Nanobody designs against a bacterial DinB-like domain-containing protein

Target sequence: MRRRRVVGAKYSARAGGFAGAPRSTMQTPGREGSLSMSRWNELAHFLYGNGFWYADPIREIHGIPEEDLFATPDPGGLCILWHVGHVAHRERLHFEHIIQGADEDGLMPPECEVFGAEWVAAEEVRAAVGSAQEVLEWVRDVRIQSHQYIASLTEEDFHRPAANGPPDLTVAHWVFLTVSHGALHIGRIQLLRNAIAGRRDNPC

Starting nanobody (both chains are numbered sequentially): QVQLQESGGGLVQAGGSLRLSCAASGNTSNITLMGWYRQAPGKEREFVAGIGRRRTYYADSVKGRFTISRDNAKNTVYLQMNSLKPEDTAVYYCAASDSSSDGAYWGQGTQVTVSS

Predicted starting complex, target first:
Amino acid sequence: MRRRRVVGAKYSARAGGFAGAPRSTMQTPGREGSLSMSRWNELAHFLYGNGFWYADPIREIHGIPEEDLFATPDPGGLCILWHVGHVAHRERLHFEHIIQGADEDGLMPPECEVFGAEWVAAEEVRAAVGSAQEVLEWVRDVRIQSHQYIASLTEEDFHRPAANGPPDLTVAHWVFLTVSHGALHIGRIQLLRNAIAGRRDNPC
Amino acid sequence: QVQLQESGGGLVQAGGSLRLSCAASGNTSNITLMGWYRQAPGKEREFVAGIGRRRTYYADSVKGRFTISRDNAKNTVYLQMNSLKPEDTAVYYCAASDSSSDGAYWGQGTQVTVSS
């Protein structure tokens, strides 16, 4: 009864290629529509823009039934959907508010504000969002927008201070902090997925 | 650093009402999400109600009986509890999150006892 497992299969057609990125910046390292392509842009594109391993929490949950997205191995723990939403929440906060200075108010859909807090129980997440489908659509849209934003950055852009946050931190610091943060939560999704699959033998 | 202080707990007859308050003090400028949890003896802590910038949400067991509200100027959240039942007996904890960090803040709790 442990045969049911999360399959890391592809997700919807919208996952294809992080659509919307200007073609010249995604596929032409060093080619330039600007004076030069920076190594920052190359690294950011590698980590975010090519669908490579730790860029996509949606791939990690492919095939998981909705009720399992709200499950935890421990009562009161953070559920898989929370980690998926949290990756998108912090990406949007960092890129729109911290780097670009957008107002925090209205930045997240109201039902997605819970993804900003690490103390929320799975029951609270369910009460706030109702169902996972609209959250996952929002997460996909955030990831697409993040890819498009990163693809638009020049070397000069990466060296600028972020609009909000500590004054000595640049756009590059926040982009790569965000990558690292996402990878951490993707690792946690993988552990939770495996733990929940192991519990299917004796569902509670 | 944020400190949360609950108040308004007490003993009440079934069918009665109480209003809990949770006041945040300290560096409160970045508090965004607040909520209430409760823990009955021998049970796990459970969600009661939450409030973000523009949305409130409730556990099914309290929906229609409890109302959460927030005074952003005072960084205070309230829980109006109506039609109280003995099953609502618990220590009620306030929680808050800080947008500048991933940390959570918890109050020390206030006892609510509903007698039948």

All structures and binding outcomes described here are computational predictions, not measurements.

Design 1. R55Q/D102L, made on the starting nanobody, is predicted to weaken binding greatly. In this template, R55 in CDR2 rests against target P110 and E111 and hydrogen bonds to the backbone of A128, while D102 in CDR3 forms a salt bridge with target R90. The variant cannot be placed reliably, and either substitution could be responsible.

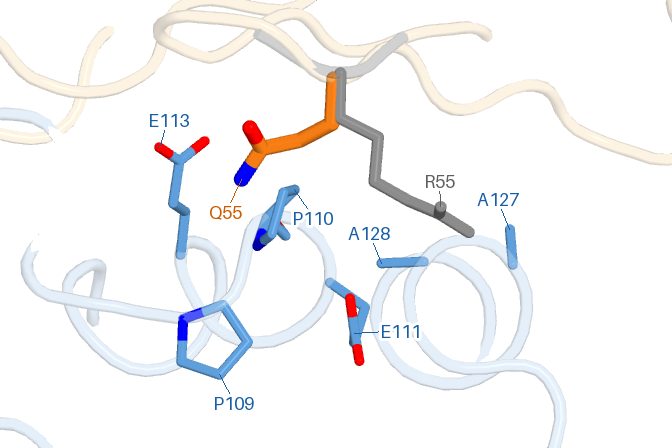
R55Q overlaid on the template pose near target P110, E111 and A128, with the old side chain gray, the new one orange and target residues blue. The close-ups each come from a single predicted structure, whose polar contacts are dashed; the description keeps to bonds found in a majority of the models.

Design 2. With R55H, predicted affinity increases greatly. Histidine keeps the arginine's contacts with target P110 and E111 and its hydrogen bond to the A128 backbone, and now also lies against A128. The compact ring may fit this site better than a long, flexible chain. The binder shifts too: its R54 gains contact with target P110, and the backbones of its F47 and R54 gain hydrogen bonds to target E123 and E113, respectively. In exchange, binder L33 and Y37 leave target W119, and Y37 loses its bond to the target A121 backbone. This becomes the template.

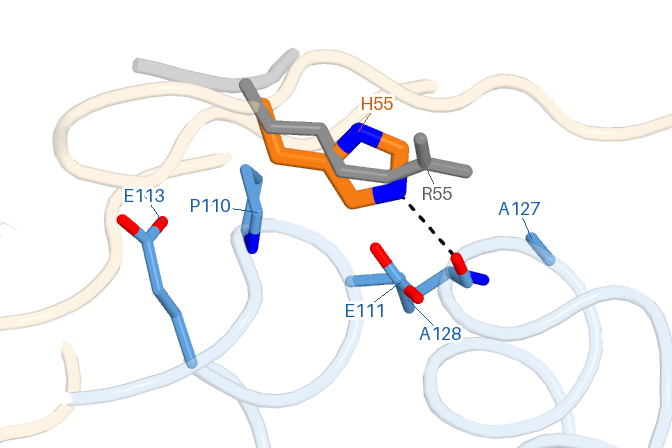
R55H beside target P110, E111 and A128.

Design 3. R53Q makes predicted affinity much lower. R53 in CDR2 forms a salt bridge with target D105 and bonds through its backbone to E113. With glutamine, no dependable binding mode emerges. Since glutamine has the same backbone groups, the likely cause is the loss of positive charge beside an acidic patch.

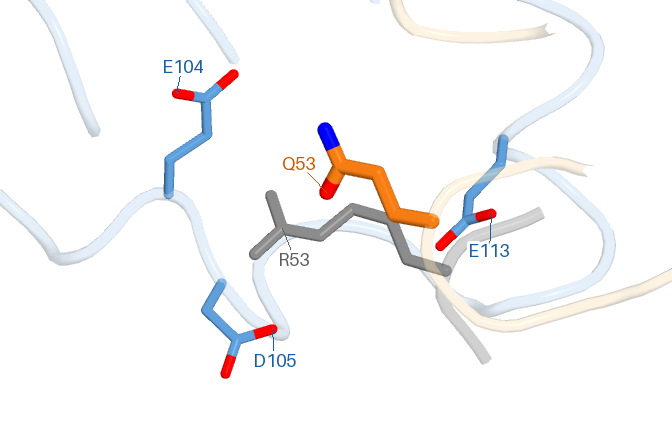
R53Q with target E104, D105 and E113.

Design 4. With S100T/A104P, the modelled interface improves. Both positions are in CDR3. Serine 100 only grazes target E118, and threonine remains marginal, near E118 and K10. Proline 104 sits against target W119, as alanine did. Its ring may suit the flat indole or stiffen the loop, but the contacts show no clear gain, and binder Y57 loses contact with target V114. Neither substitution is isolated, and both enter the template.

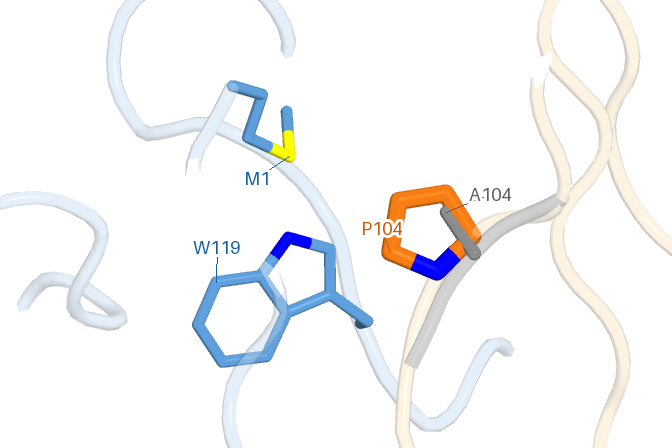
A104P near target M1 and W119, with the earlier binder overlaid on the new pose.

Design 5. G52K/D98K sharply decreases predicted affinity. G52 in CDR2 just reaches target E113, and D98 in CDR3 pairs backbone to backbone with target E118. The variant's position on the target is uncertain. Lysine might crowd the space at 52, or the charge reversal at 98 might disturb CDR3.

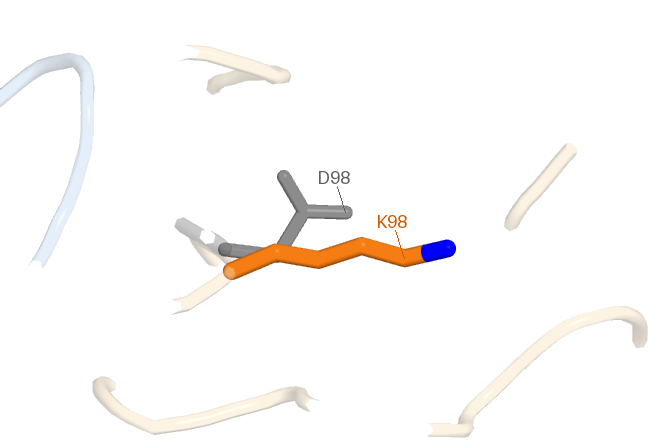
D98K overlaid on the template pose, with no target residue near enough to draw.

Design 6. Y58L/P104K leaves predicted affinity about the same. Position 58 in CDR2 only brushes target A127 with either side chain. Lysine 104 trades the proline's packing against target W119 for a hydrogen bond to that residue's backbone and a salt bridge with E124, while binder S97 loses its own bond to W119. These gains and losses may cancel. The template is kept.

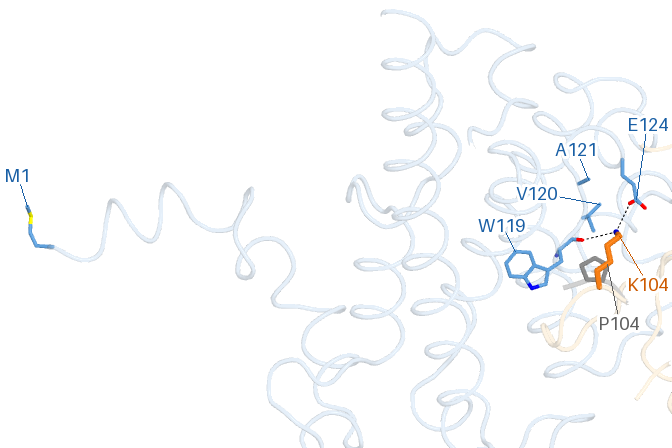
P104K among target W119, V120, A121 and E124.

Design 7. With S99P, the modelled interface deteriorates severely. This CDR3 position keeps its backbone hydrogen bond to target R90, but the binder moves. Three hydrogen bonds disappear: binder S97 to target W119, binder D98 to target E118, and binder R54 to target E113. New packing, of binder Y37 and A95 on target W119 and binder E44 on target P75, does not compensate. Proline probably restricts the backbone so that its neighbours no longer line up with the target loop.

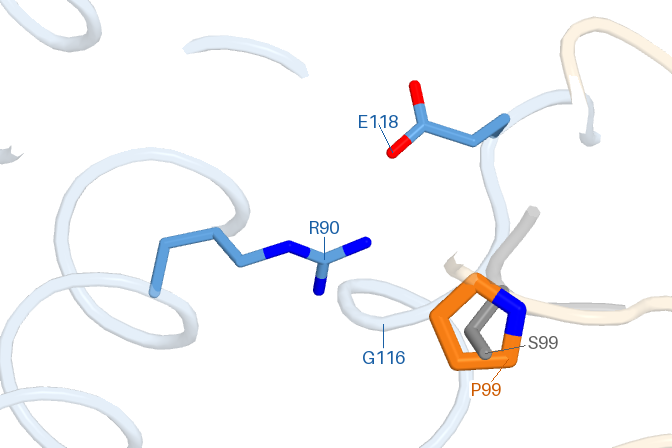
S99P with target R90, G116 and E118.

Design 8. For R54K/A59S, predicted affinity is essentially unchanged. R54 in CDR2 contacts target P110, bonds to the M108 backbone, and holds E113 through a salt bridge and a backbone hydrogen bond. Lysine retains only a faint contact with E113. Nearby, binder A59 skims target E123, whereas serine has no consistent partner. The contacts do not explain why so much is lost at so little cost. Neither substitution is carried forward.

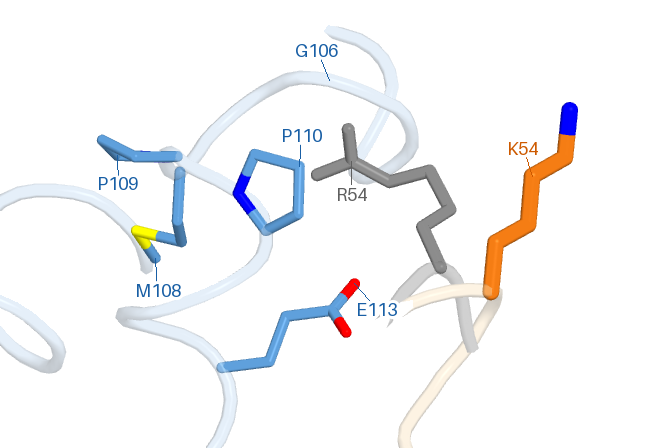
R54K near target M108, P110 and E113.

Design 9. D98E/P104L is predicted to weaken binding substantially. In the template, these CDR3 residues hold adjacent parts of one target loop, D98 bonding to the E118 backbone and P104 lying against W119. The variant has no reliable placement. Each substitution preserves charge or hydrophobicity but enlarges the side chain, so shape may matter here, though the two effects cannot be separated.

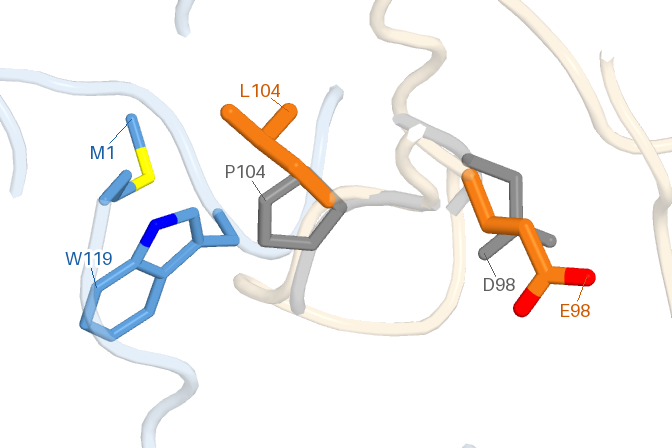
D98E/P104L overlaid on the template pose, with target M1 and W119.

Design 10. With H55R/T100V, predicted affinity is far lower. The design removes the histidine seated against target P110, E111 and A128, along with the hydroxyl of the binder's peripheral T100, and yields no trustworthy complex. This agrees with the preference for histidine in design 2. However, the starting nanobody docks with arginine at 55, so valine may also contribute.

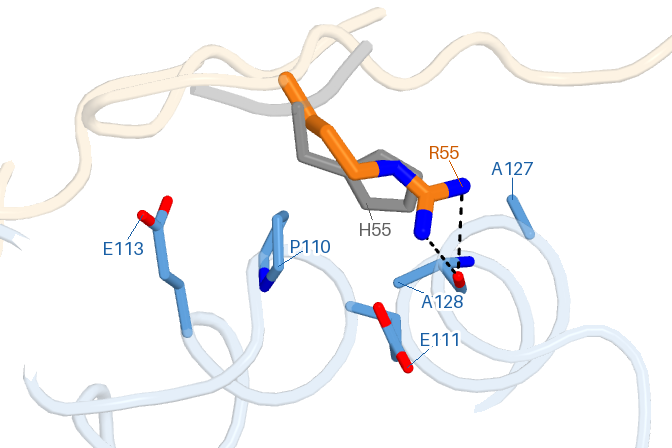
H55R beside target P110, E111 and A128.

Design 11. L33Y/G103I causes a large decrease in predicted affinity. L33 in CDR1 fits against a hydrophobic patch of target V114, A117 and V120, and G103 in CDR3 lies at the edge of target W119. The new contacts cannot be assigned with confidence. Both substitutions add bulk, making crowding at either site plausible.

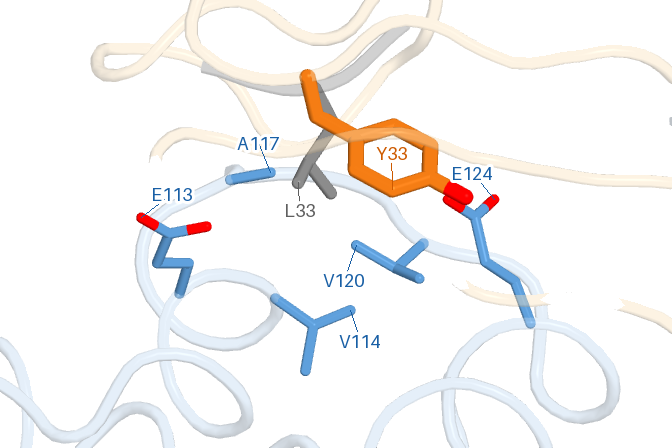
L33Y overlaid on the template pose near target V114, A117 and V120.

Design 12. Predicted affinity is much lower for R54K/Y57G. Besides replacing the arginine that engages target M108, P110 and E113, this removes a CDR2 tyrosine that hydrogen bonds to target E124 and covers E124, A127 and A128. No convincing pose results. Because R54K is tolerated in design 8, loss of the tyrosine is the likelier cause.

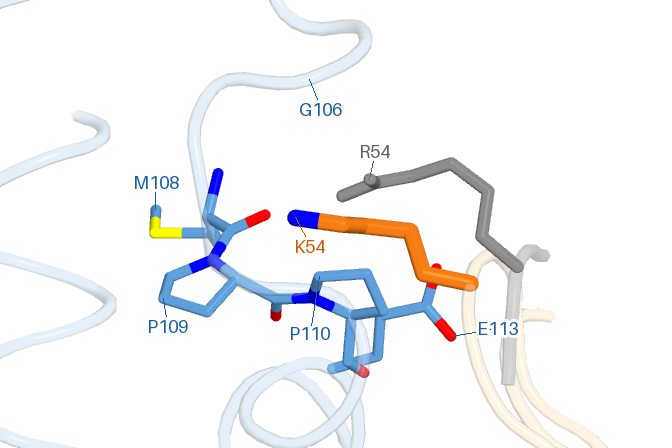
R54K overlaid on the template pose near target M108, P110 and E113.

Design 13. With T32D/D102P, the modelled interface deteriorates greatly. T32 in CDR1 lightly touches target G116 and A117, and D102 has no stable target contact in this template. The variant's binding mode is unresolved. A carboxylate may be poorly suited to that small nonpolar surface, or proline may distort CDR3.

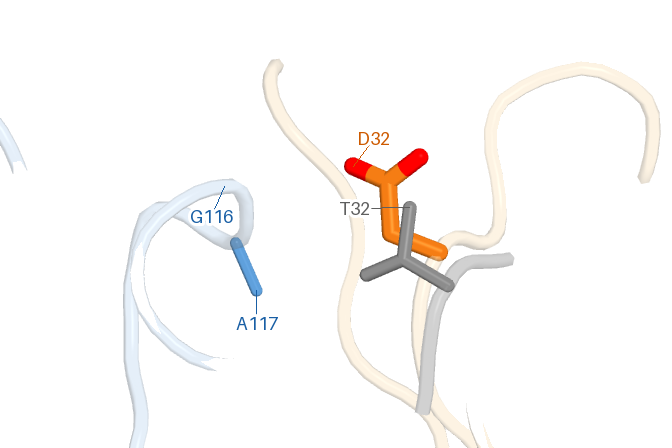
T32D next to target G116 and A117.

Design 14. Y57T/G103S is predicted to weaken binding by a wide margin. Threonine is probably too short to replace the tyrosine across target E124, A127 and A128, although the complex is too uncertain to show this. Serine also replaces the flexible glycine bordering target W119. Both positions appear in earlier large losses, always with a second substitution, so both remain suspects.

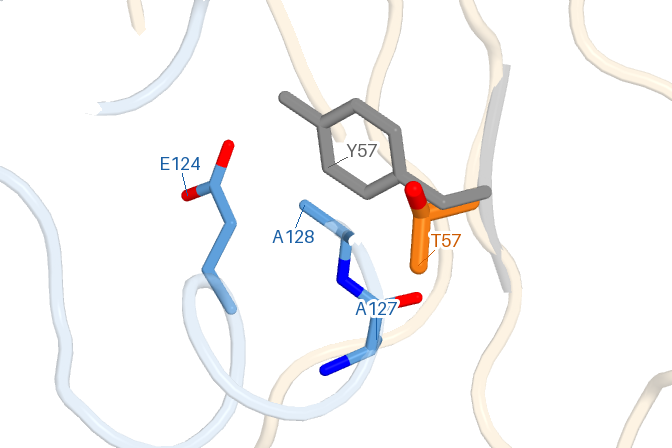
Y57T overlaid on the template pose beside target E124, A127 and A128.

Design 15. For D102P/P104L, predicted affinity decreases steeply. Proline leaves its contact with target W119 and appears at a position that had no steady partner, and the binder no longer docks convincingly. Moving a backbone constraint could reshape CDR3. These substitutions also accompany the losses in designs 13 and 9, respectively, but neither is tested alone.

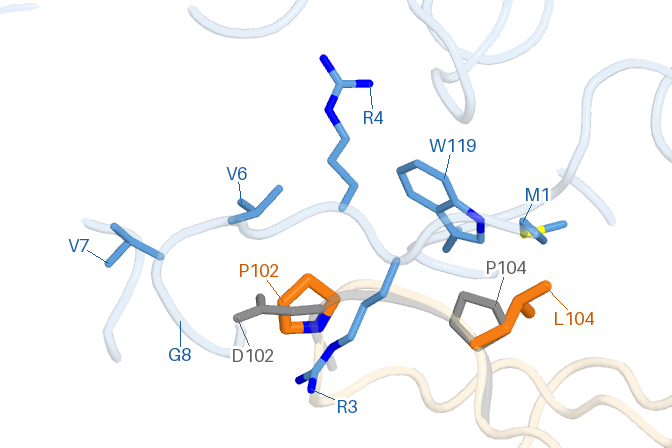
D102P/P104L overlaid on the template pose, with target W119 and N-terminal residues including M1, R3 and R4.

Design 16. T32V/D102E is predicted to strengthen binding. Valine 32 settles against target G116 and A117, which threonine hardly reached. Replacing a hydroxyl with a methyl group plausibly suits this nonpolar spot. Position 102 has no persistent target contact as either aspartate or glutamate, so the contacts point to valine, without excluding an indirect effect of glutamate. Both substitutions enter the template.

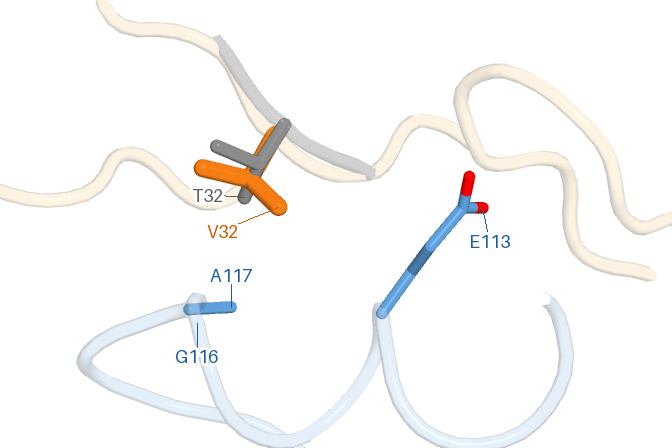
T32V with target E113, G116 and A117.

Design 17. With G52P/S99R, predicted affinity is lower. Proline 52 presses more closely on target E113 than glycine did, and arginine 99 forms a salt bridge with target E104 in place of the backbone bond to R90. Binder R53 now packs against target E113 but loses its hydrogen bond there. Binder V32 and L33 lose target G116 and V114, respectively, and binder E46 approaches the like-charged target E123. These scattered costs seem to outweigh the new contacts, and the template stays.

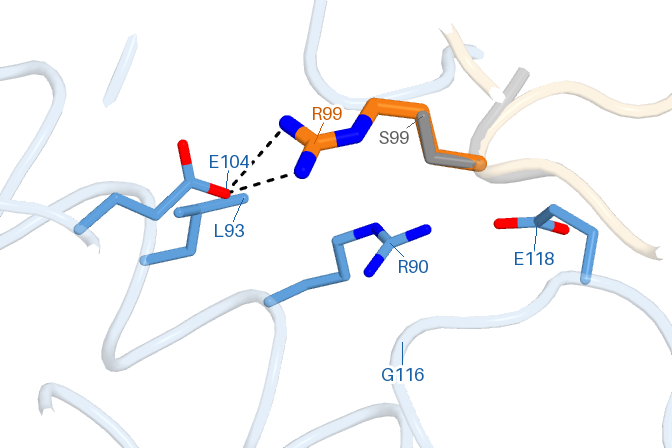
S99R near target R90, E104 and E118, with the earlier binder overlaid on the new pose.

Design 18. R53K leaves predicted affinity about level. Lysine preserves both the salt bridge with target D105 and the backbone hydrogen bond to E113. Together with the glutamine result in design 3, this suggests that positive charge matters more here than arginine's particular shape. The template retains R53.

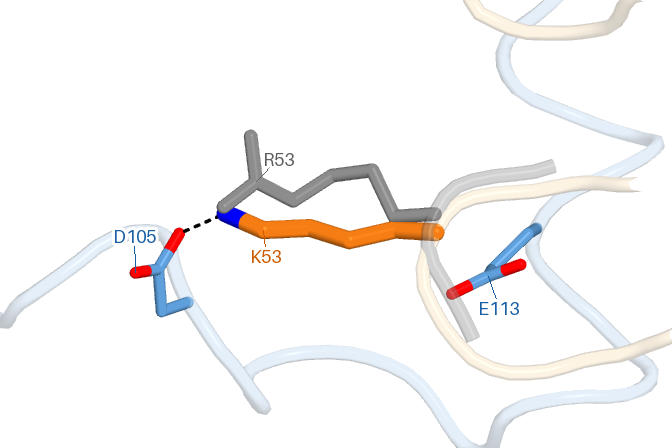
R53K with target D105 and E113.

The best design overall is design 16, which carries T32V/R55H/S100T/D102E/A104P. Its predicted affinity is far higher than that of the starting nanobody, and its interface is modelled with confidence.

Final sequence: QVQLQESGGGLVQAGGSLRLSCAASGNTSNIVLMGWYRQAPGKEREFVAGIGRRHTYYADSVKGRFTISRDNAKNTVYLQMNSLKPEDTAVYYCAASDSTSEGPYWGQGTQVTVSS

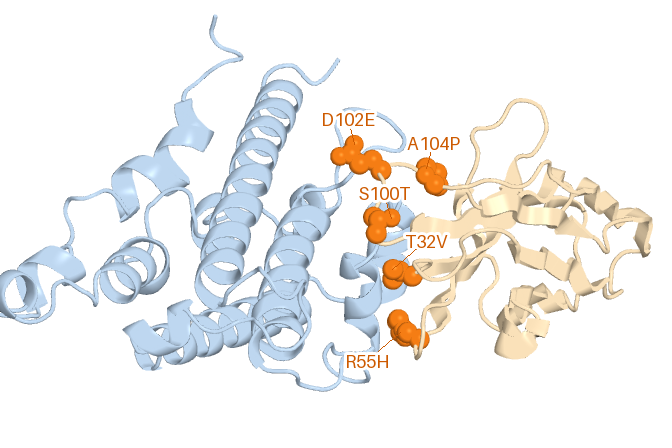
The final complex, with the target pale blue, the binder pale orange and side chains that differ from the start as orange spheres.

In CDR2, the predictions favor arginine or lysine at 53 facing target D105, and histidine at 55 against target P110, E111 and A128. Single substitutions support both. Tyrosine 57 also appears important for covering target E124, A127 and A128, although that evidence comes from paired changes. R54 makes extensive contacts but seems to tolerate lysine.

Along the target stretch from V114 to V120, the predictions favor modest nonpolar side chains: binder V32 and L33 in CDR1, and P104 alongside framework W106 on target W119. Lysine at 104 appears to be a workable polar alternative. Binder S97 and D98 hydrogen bond to the backbone of the same target loop, S99 bonds to target R90, and framework Y37 and F47 add aromatic packing and hydrogen bonds around target A121, E123 and E124.

The clearest things to avoid, according to the predictions, are losing the charge at binder position 53 and placing proline at 99. Paired substitutions also argue, less firmly, against shrinking 57, enlarging 33, replacing glycine at 52 or 103, changing D98, and using aspartate at 32, proline at 102 or leucine at 104. A new salt bridge brings no predicted gain in the designs where existing hydrogen bonds are lost alongside it.